Designing a minibinder against the methyltransferase RlmJ

The binder covers a largely hydrophobic surface of β-strands, bordered by charged residues, on the 23S rRNA (adenine(2030)-N(6))-methyltransferase RlmJ from Gammaproteobacteria.

Target sequence: RRVAVHQGDGWLLPRAYLPAPEKRAVLLIDPPFEQADELQRCVAALDEAIGRMRQTVVVIWYPIKDERQLKRFYQALERSVAPKLLRAEL

Starting 93-residue binder: SEEERVVAEVAAELAEALKGLRKGRALALVSMPDYSARELRRILREARRARAAAESGVAVDPSSSSRGFLVMFISDDSDGRTYFARAYPVDDS

Predicted structure:
């Protein structure tokens, strides 16, 4: 069993590596949320990953501080290509 | 549902193990066609392992049980660095 680790611009990963020869893919999105557009980028990455490989599992850690921003984020997720949405608060 | 319970359990495990407590955060989302709760837990545990290896700079674990997972990270690395880990199936020989 082998794990290779690479470093690069994470926002390019779905476009660079999907669809993959592996049978399953996982995309973990945990940005620092220091920029205003990162929630929008999360949804865009999710859409691209699932659009390229439907069985991709996407996991997003996101802040729960700004109610208006969160509402827009949830609405964008509802409109996304994600076939199933699950949420948990920490 | 049972899937919601699994996501909550794995989210708590990942938050505690990888980054400590992630106060003021929530975990969305798992986009899956038809993974069972057991399959989901296994997939997320392998992703946790791959992320931990990437963050510590250790790339190889020959005892890892990964089976054809591609794991991609968009991490909170403030250096602008992100990580990508690729796990390959092992031959039966």
């Amino acid at each position: 069993r082998r794990v290779a680790v690479h470093q690069g611009d994470g926002w390019l990963l779905p476009r660079a590596y999907l669809p993959a020869p592996e049978k399953r893919a996982v995309l973990l999105i945990d940005p620092p949320f220091e920029q205003a557009d990162e929630l929008q980028r999360c949804v865009a990455a999710l859409d691209e990953a699932i659009g390229r490989m439907r069985q991709t599992v996407v996991v997003i850690w996101y802040p729960i501080k700004d109610e208006r921003q969160l509402k827009r984020f949830y609405q964008a997720l509802e409109r996304s290509v994600a076939p199933k949405l699950l949420r948990a608060e920490l | 549902s049972e899937e919601e319970r699994v996501v909550a359990e794995v989210a708590a495990e990942l938050a505690e193990a990888l980054k400590g407590l992630r106060k003021g955060r929530a975990l969305a989302l798992v986009s899956m066609p038809d993974y069972s709760a057991r399959e989901l837990r296994r997939i997320l545990r392998e992703a946790r392992r791959a992320r931990a290896a990437a963050e510590s700079g250790v790339a190889v674990d020959p005892s890892s049980s990964s089976r054809g997972f591609l794991v991609m990270f968009i991490s909170d690395d403030s250096d602008g660095r992100t990580y990508f880990a690729r796990a390959y199936p092992v031959d039966d020989s």

All structures and binding effects here are computed, not measured. Each variant is compared with the baseline, the best design so far. Mutations are always in the binder, and the partners they touch belong to the target.

1. Q: Loop Arg22 forms a salt bridge with Asp30, Gly24 in strand 1 bonds to Ile64's backbone, and Leu70 in strand 2 touches Tyr17, Ala20, Glu22 and Ala25. How does a variant with Arg22→Gln, Gly24→Ser and Leu70→Phe compare in affinity?

A: It is predicted to match the baseline closely and is not adopted. The salt bridge goes, but Ser24 and Phe70 preserve most of the old contacts, which may suffice.

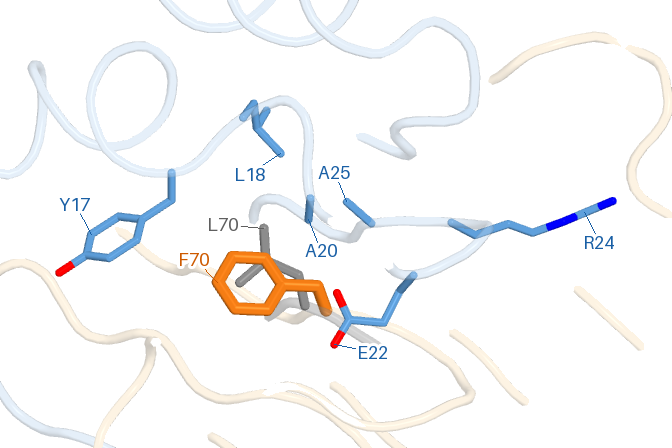
Leu70→Phe, with the old side chain gray, the new one orange, and target residues including Tyr17, Ala20 and Glu22 blue. In every panel, a dashed line is a polar contact in that particular model; the description keeps to bonds found in a majority of the models.

2. Q: Glu3 in helix 1 pairs with Lys84, and loop Ala59 grazes Val3. Would Glu3→Gln with Ala59→Val give a better binder?

A: No, the prediction is an equivalent binder, so the baseline stays. Gln3 hydrogen-bonds to Lys84, perhaps compensating for the salt bridge, while Val59 only brushes Arg1.

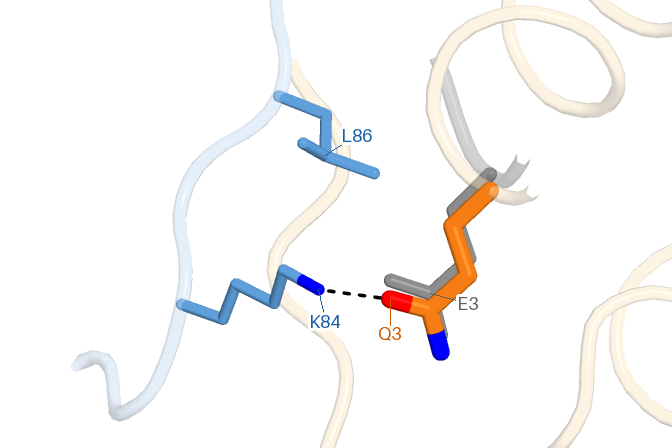
Glu3→Gln beside target Lys84 and Leu86.

3. Q: Loop Pro33 lightly touches Arg54 and Gln55. Keep or toss Pro33→Asp?

A: Keep; predicted binding improves, making this the baseline. Asp33 forms a salt bridge with Arg54, and that charge match probably explains the gain.

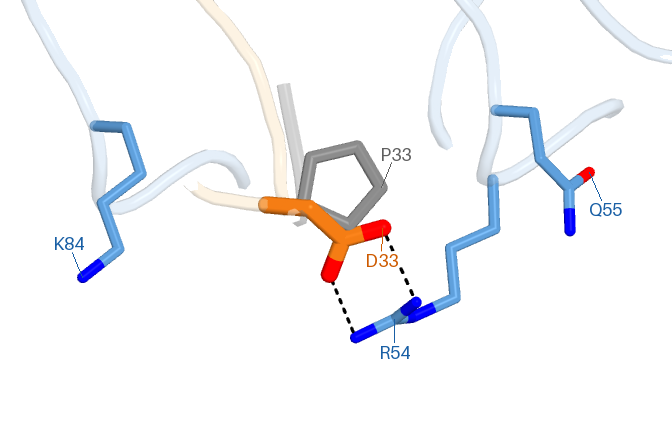
Pro33→Asp beside target Arg54, Gln55 and Lys84.

4. Q: In the loops, Met32 nestles among Ile50, Arg54, Ala82 and Pro83, and Val58 grazes Val3. Do Met32→Ser and Val58→Arg improve recognition?

A: No, modelled recognition worsens. Ser32 bonds to Arg54's backbone and Arg58 finds no lasting partner. Serine is probably too small and polar to replace methionine's packing.

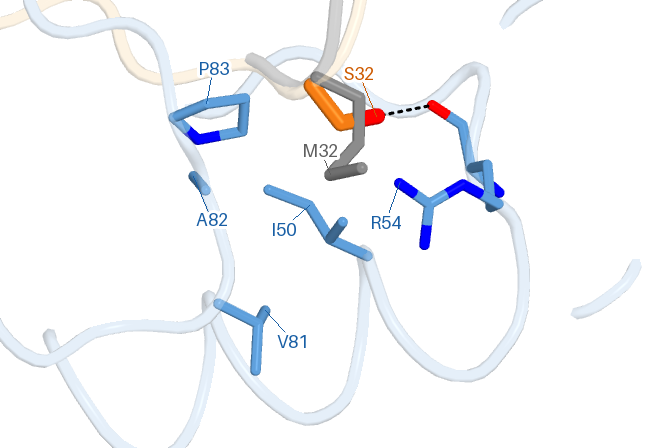
Met32→Ser among target Ile50, Arg54, Ala82 and Pro83.

5. Q: Leu27 in strand 1 rests against Val59 and Trp61, while loop Asp33 pairs with Arg54. Is binding tighter, looser or the same with Leu27→Gly and Asp33→Val?

A: Looser, by prediction. Gly27 makes only a backbone bond to Tyr62, and Val33 leans on Arg54 and Pro83. Lost hydrophobic packing, lost charge pairing or both could be responsible.

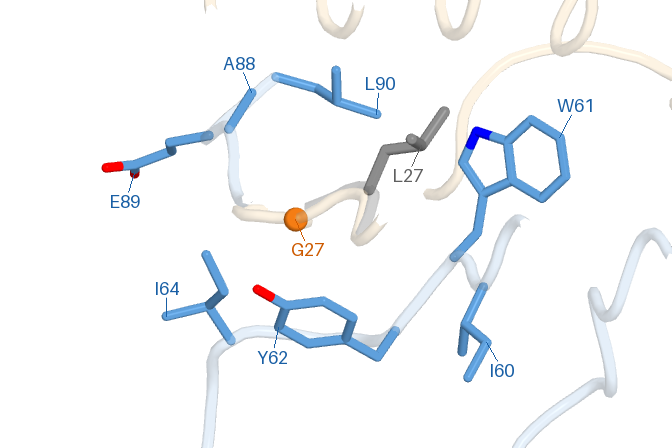
Leu27→Gly near target Trp61, Tyr62 and Ala88.

6. Q: Leu29 in strand 1 touches Val57 and Val59. In strand 2, Leu70 touches Glu22 and Ala25, and Ile74 contacts Gly10, Trp11, Leu27 and Ile29. Is binding worse or better with Leu29→Val, Leu70→Ile and Ile74→Ala?

A: Better, as computed, and all three are carried forward. The pose shifts: Ile70 now meets Gly10, Trp11, Leu13 and Ile29, Ala74 moves to Glu22, and Val29 retains only its backbone bond to Leu86. Strand 2 apparently slides into a more suitable register, or alignment with the target strand, though no single mutation can be credited.

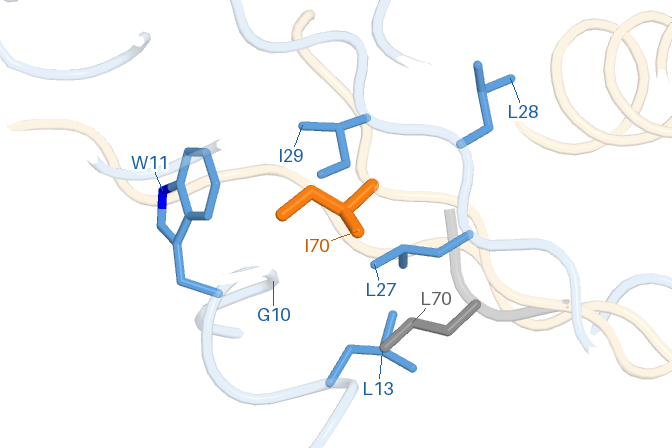
Leu70→Ile near target Gly10, Trp11, Leu13 and Ile29, with the old binder laid onto the new pose.

7. Q: Met72 in strand 2 contacts Leu13, Tyr17, Leu18 and Leu27, while Arg86 in strand 3 bonds to His6 and touches Tyr17. How does affinity compare after Met72→Leu and Arg86→Ser?

A: Predicted affinity is about level, so the baseline stands. Ser86 merely grazes His6, but Leu72 keeps the same partners, suggesting that either flexible hydrophobic side chain fits.

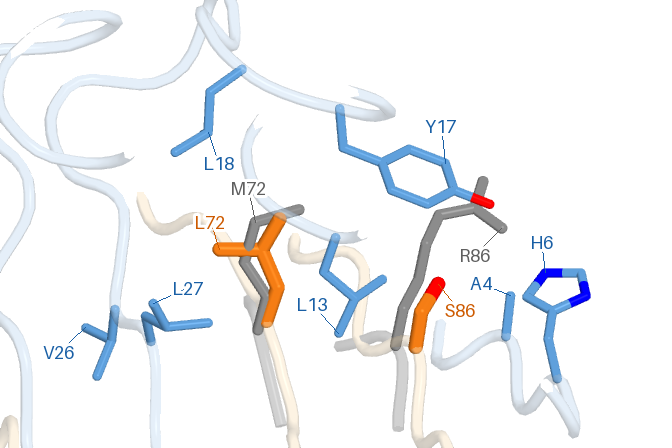
Met72→Leu and Arg86→Ser with target His6, Leu13, Tyr17, Leu18 and Leu27.

8. Q: Val7 in helix 1 lies against Leu86, Arg87 and Ala88. In strand 2, Phe69 and Ser75 make backbone bonds to Asp30 and Arg24, respectively. Would Val7→Gln, Phe69→Ser and Ser75→Asn give a better binder?

A: No, a far worse one is predicted. Those backbone bonds survive, but Gln7 reaches only Leu86, and helix 1 loses other contacts. Replacing hydrophobic side chains with polar ones plausibly loosens the packing.

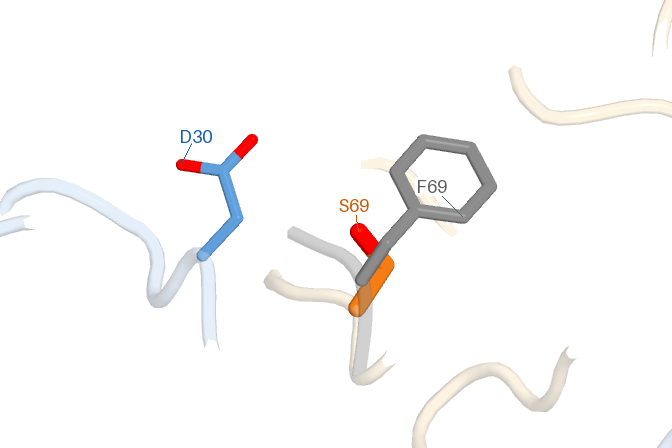
Phe69→Ser beside target Asp30.

9. Q: Leu14 and Ala15 in helix 1 both touch Trp61. Keep or toss Leu14→Val with Ala15→Val?

A: Toss; computed binding worsens sharply. Both valines still touch Trp61, and Val15 adds Leu90, so their contacts do not explain it. Valine's poor fit in helices may contribute.

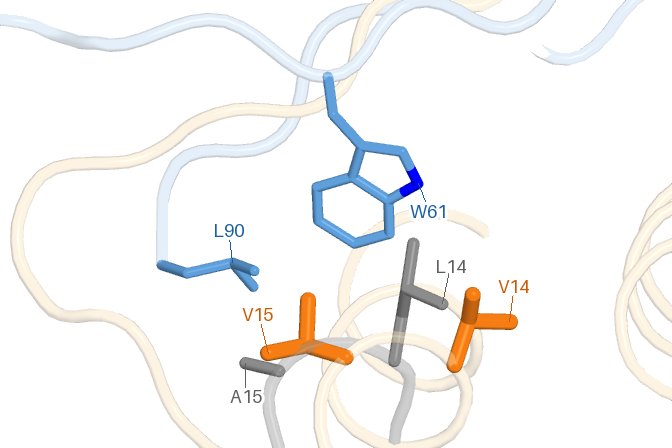
Leu14→Val and Ala15→Val beside target Trp61 and Leu90.

10. Q: In the loop before strand 3, Thr82 has no lasting partner and Phe84 brushes Glu22. Do Thr82→Pro and Phe84→Tyr improve recognition?

A: Yes, predicted recognition improves, and both join the baseline. Tyr84 settles against Ala4, while Pro82 stays unengaged. The new contact or a stiffer loop might account for the gain.

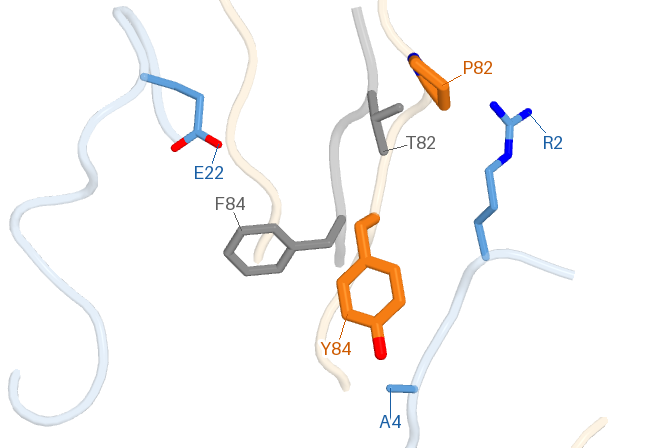
Thr82→Pro and Phe84→Tyr with target Arg2, Ala4 and Glu22.

11. Q: Phe69 in strand 2 shares a backbone bond with Asp30. What is the verdict on Phe69→Val: tighter, looser or the same?

A: Much looser, as modelled. The pose shifts, putting Val69 against Arg24 and binder Ile70 against Glu22. Phenylalanine therefore seems to stabilize the strand's register, even though its bond to the target uses the backbone.

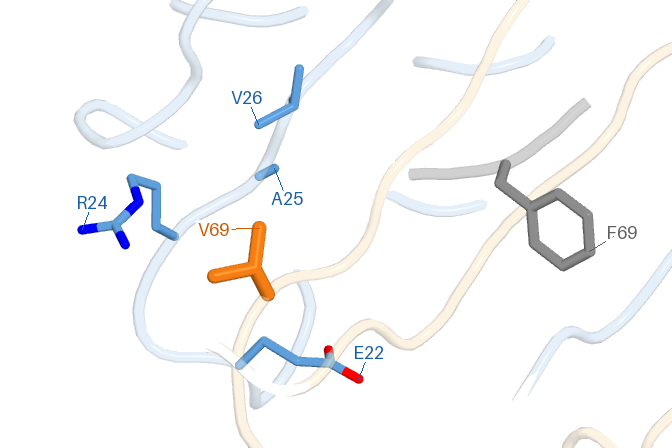
Phe69→Val near target Glu22, Arg24 and Val26, with the old binder laid onto the new pose.

12. Q: Ala26 in strand 1 touches Tyr62, Ile64 and Glu89, and loop Met32 contacts Ile50, Arg54, Ala82 and Pro83. Is binding worse or better with Ala26→Asn and Met32→Gln?

A: Worse, by prediction. Asn26 loses Ile64, and Gln32 loses Pro83 while bonding to Val81's backbone. Polar amides probably suit these partly hydrophobic sites less well.

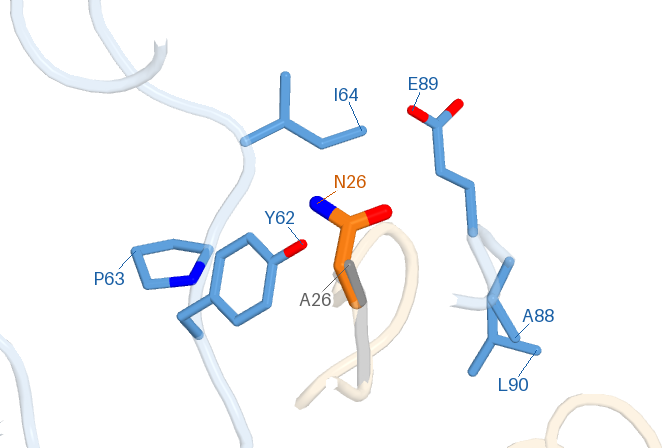
Ala26→Asn beside target Tyr62, Ile64 and Glu89.

13. Q: Ala28 in strand 1 touches Tyr62. In strand 2, Val71 bonds to Leu28's backbone and Met72 sits among Leu13, Tyr17, Leu18 and Leu27. How does affinity compare after Ala28→Phe, Val71→Phe and Met72→Phe?

A: It is predicted to fall far short of the baseline. Phe28 adds Leu77, Leu85 and Arg87, but the pose shifts: Phe71 only grazes Val26, and Phe72 trades its packing for a backbone bond to Val26. Together the rings may be too bulky.

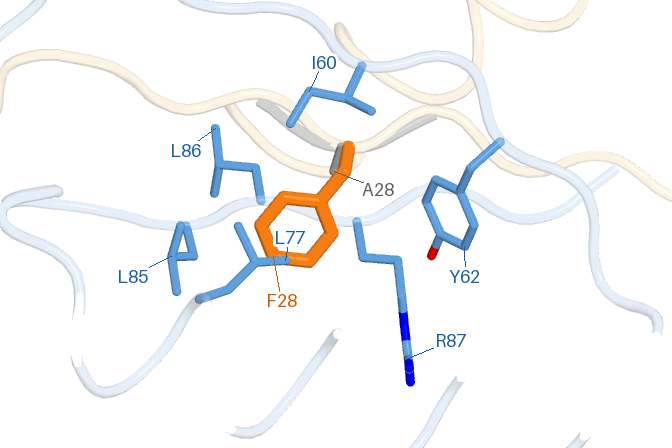
Ala28→Phe among target Tyr62, Leu77, Leu85 and Arg87.

14. Q: In the loops, Tyr35 lies against Arg24 and Val57, while Ala59 has no regular partner. Would Tyr35→Glu with Ala59→Asp give a better binder?

A: No, the prediction is far worse. No reliable pose emerges, so the new contacts are unknown. Losing tyrosine's broad packing surface is one possible cause.

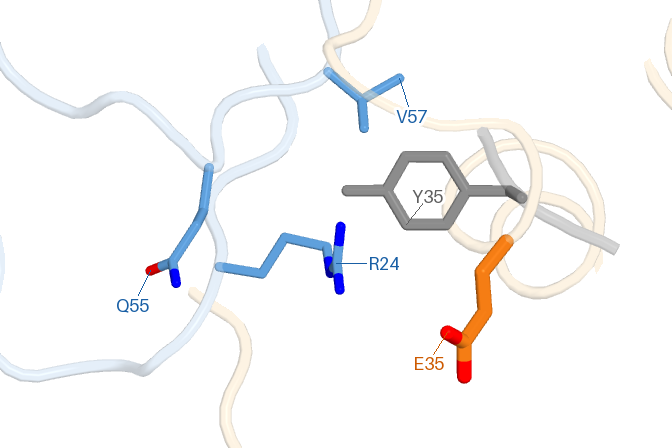
Tyr35→Glu with target Arg24, Gln55 and Val57.

15. Q: Gly68 in strand 2 skims Asp30, Pro31 and Pro32, and Pro89 in strand 3 bonds to Gly10's backbone. Keep or toss Gly68→Asp with Pro89→Ser?

A: Toss; expected binding worsens greatly. In a shifted pose, Asp68 makes backbone bonds to Lys23 and Arg24, and Ser89 bonds to Arg2 and Glu22. Both strands appear displaced, perhaps because position 68 has little room for a side chain.

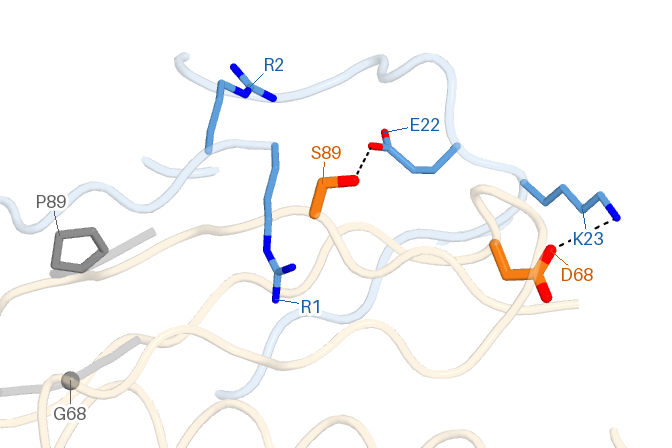
Gly68→Asp and Pro89→Ser near target Arg2, Glu22 and Lys23, with the old binder laid onto the new pose.

16. Q: In the strands, Leu27 touches Val59 and Trp61 and Phe69 bonds to Asp30, while loop Ala59 is unengaged. Do Leu27→Gly, Ala59→Asp and Phe69→Val improve recognition?

A: No, computed recognition is much worse. The pose shifts, Gly27 bonds to Tyr62's backbone, and neither Asp59 nor Val69 holds a contact. Phe69→Val is damaging alone and could explain much of this.

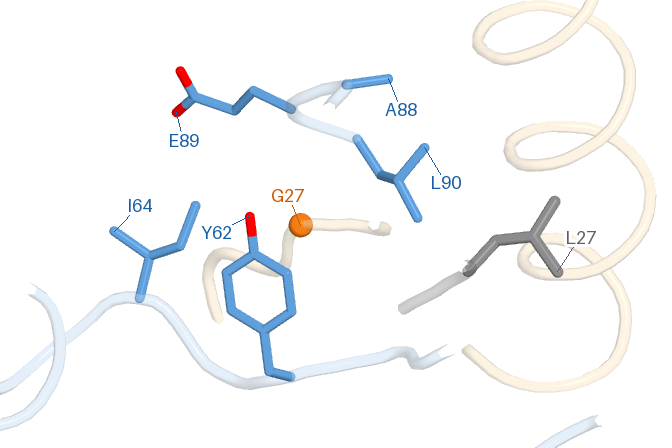
Leu27→Gly near target Tyr62, Ile64 and Ala88, with the old binder laid onto the new pose.

17. Q: Ala11 in helix 1 touches Leu90. In the strands, Gly24 bonds to Ile64 and Gly68 skims Asp30 through Pro32. Is binding tighter, looser or the same with Ala11→Glu, Gly24→Leu and Gly68→Leu?

A: Far looser, by prediction. Glu11 and Leu24 keep their partners, but the pose shifts, and Leu68 meets Glu22, Arg24 and Val26. Replacing Gly68 again accompanies a slipped strand, the likely cause.

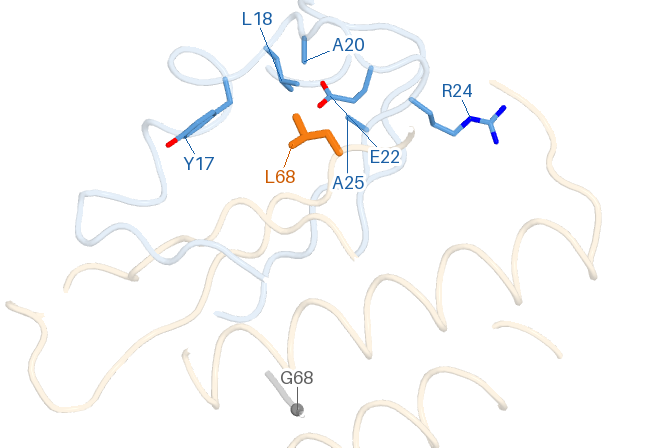
Gly68→Leu near target Glu22, Arg24 and Ala25, with the old binder laid onto the new pose.

The best design is variant 10, predicted to bind far better than the start. It carries Leu29→Val, Pro33→Asp, Leu70→Ile, Ile74→Ala, Thr82→Pro and Phe84→Tyr.

Final sequence: SEEERVVAEVAAELAEALKGLRKGRALAVVSMDDYSARELRRILREARRARAAAESGVAVDPSSSSRGFIVMFASDDSDGRPYYARAYPVDDS

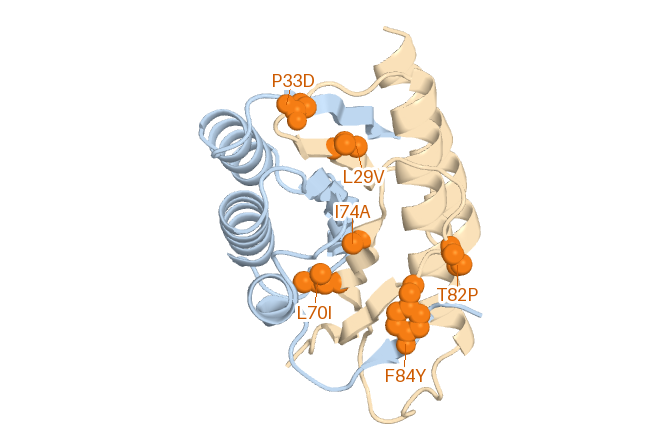
The final complex, with the target pale blue, the binder pale orange and the mutated side chains as orange spheres.

The predictions favor a binder whose strands pair with the target's backbone, supported by hydrophobic side chains. In strand 2, that means Ile70 against target Trp11 and Ile29, methionine or leucine at 72 against target Leu13 and Leu18, and Phe69 and probably Gly68 to preserve the register. Combined mutations also suggest keeping binder Leu27, Leu14 and Ala15 against Trp61, Val7 against Leu86, a small Ala26 against Tyr62, Met32 against Ile50, and Tyr35 against Val57. An acidic side chain is favored at binder position 33, near target Arg54 and Gln55, although in the final model it bonds to Gln55 instead of the arginine.

The predictions disfavor variants that put polar residues or glycine at the hydrophobic sites, add valines at binder positions 14 and 15, crowd the strands with aromatic rings, or push strand 2 out of its final register.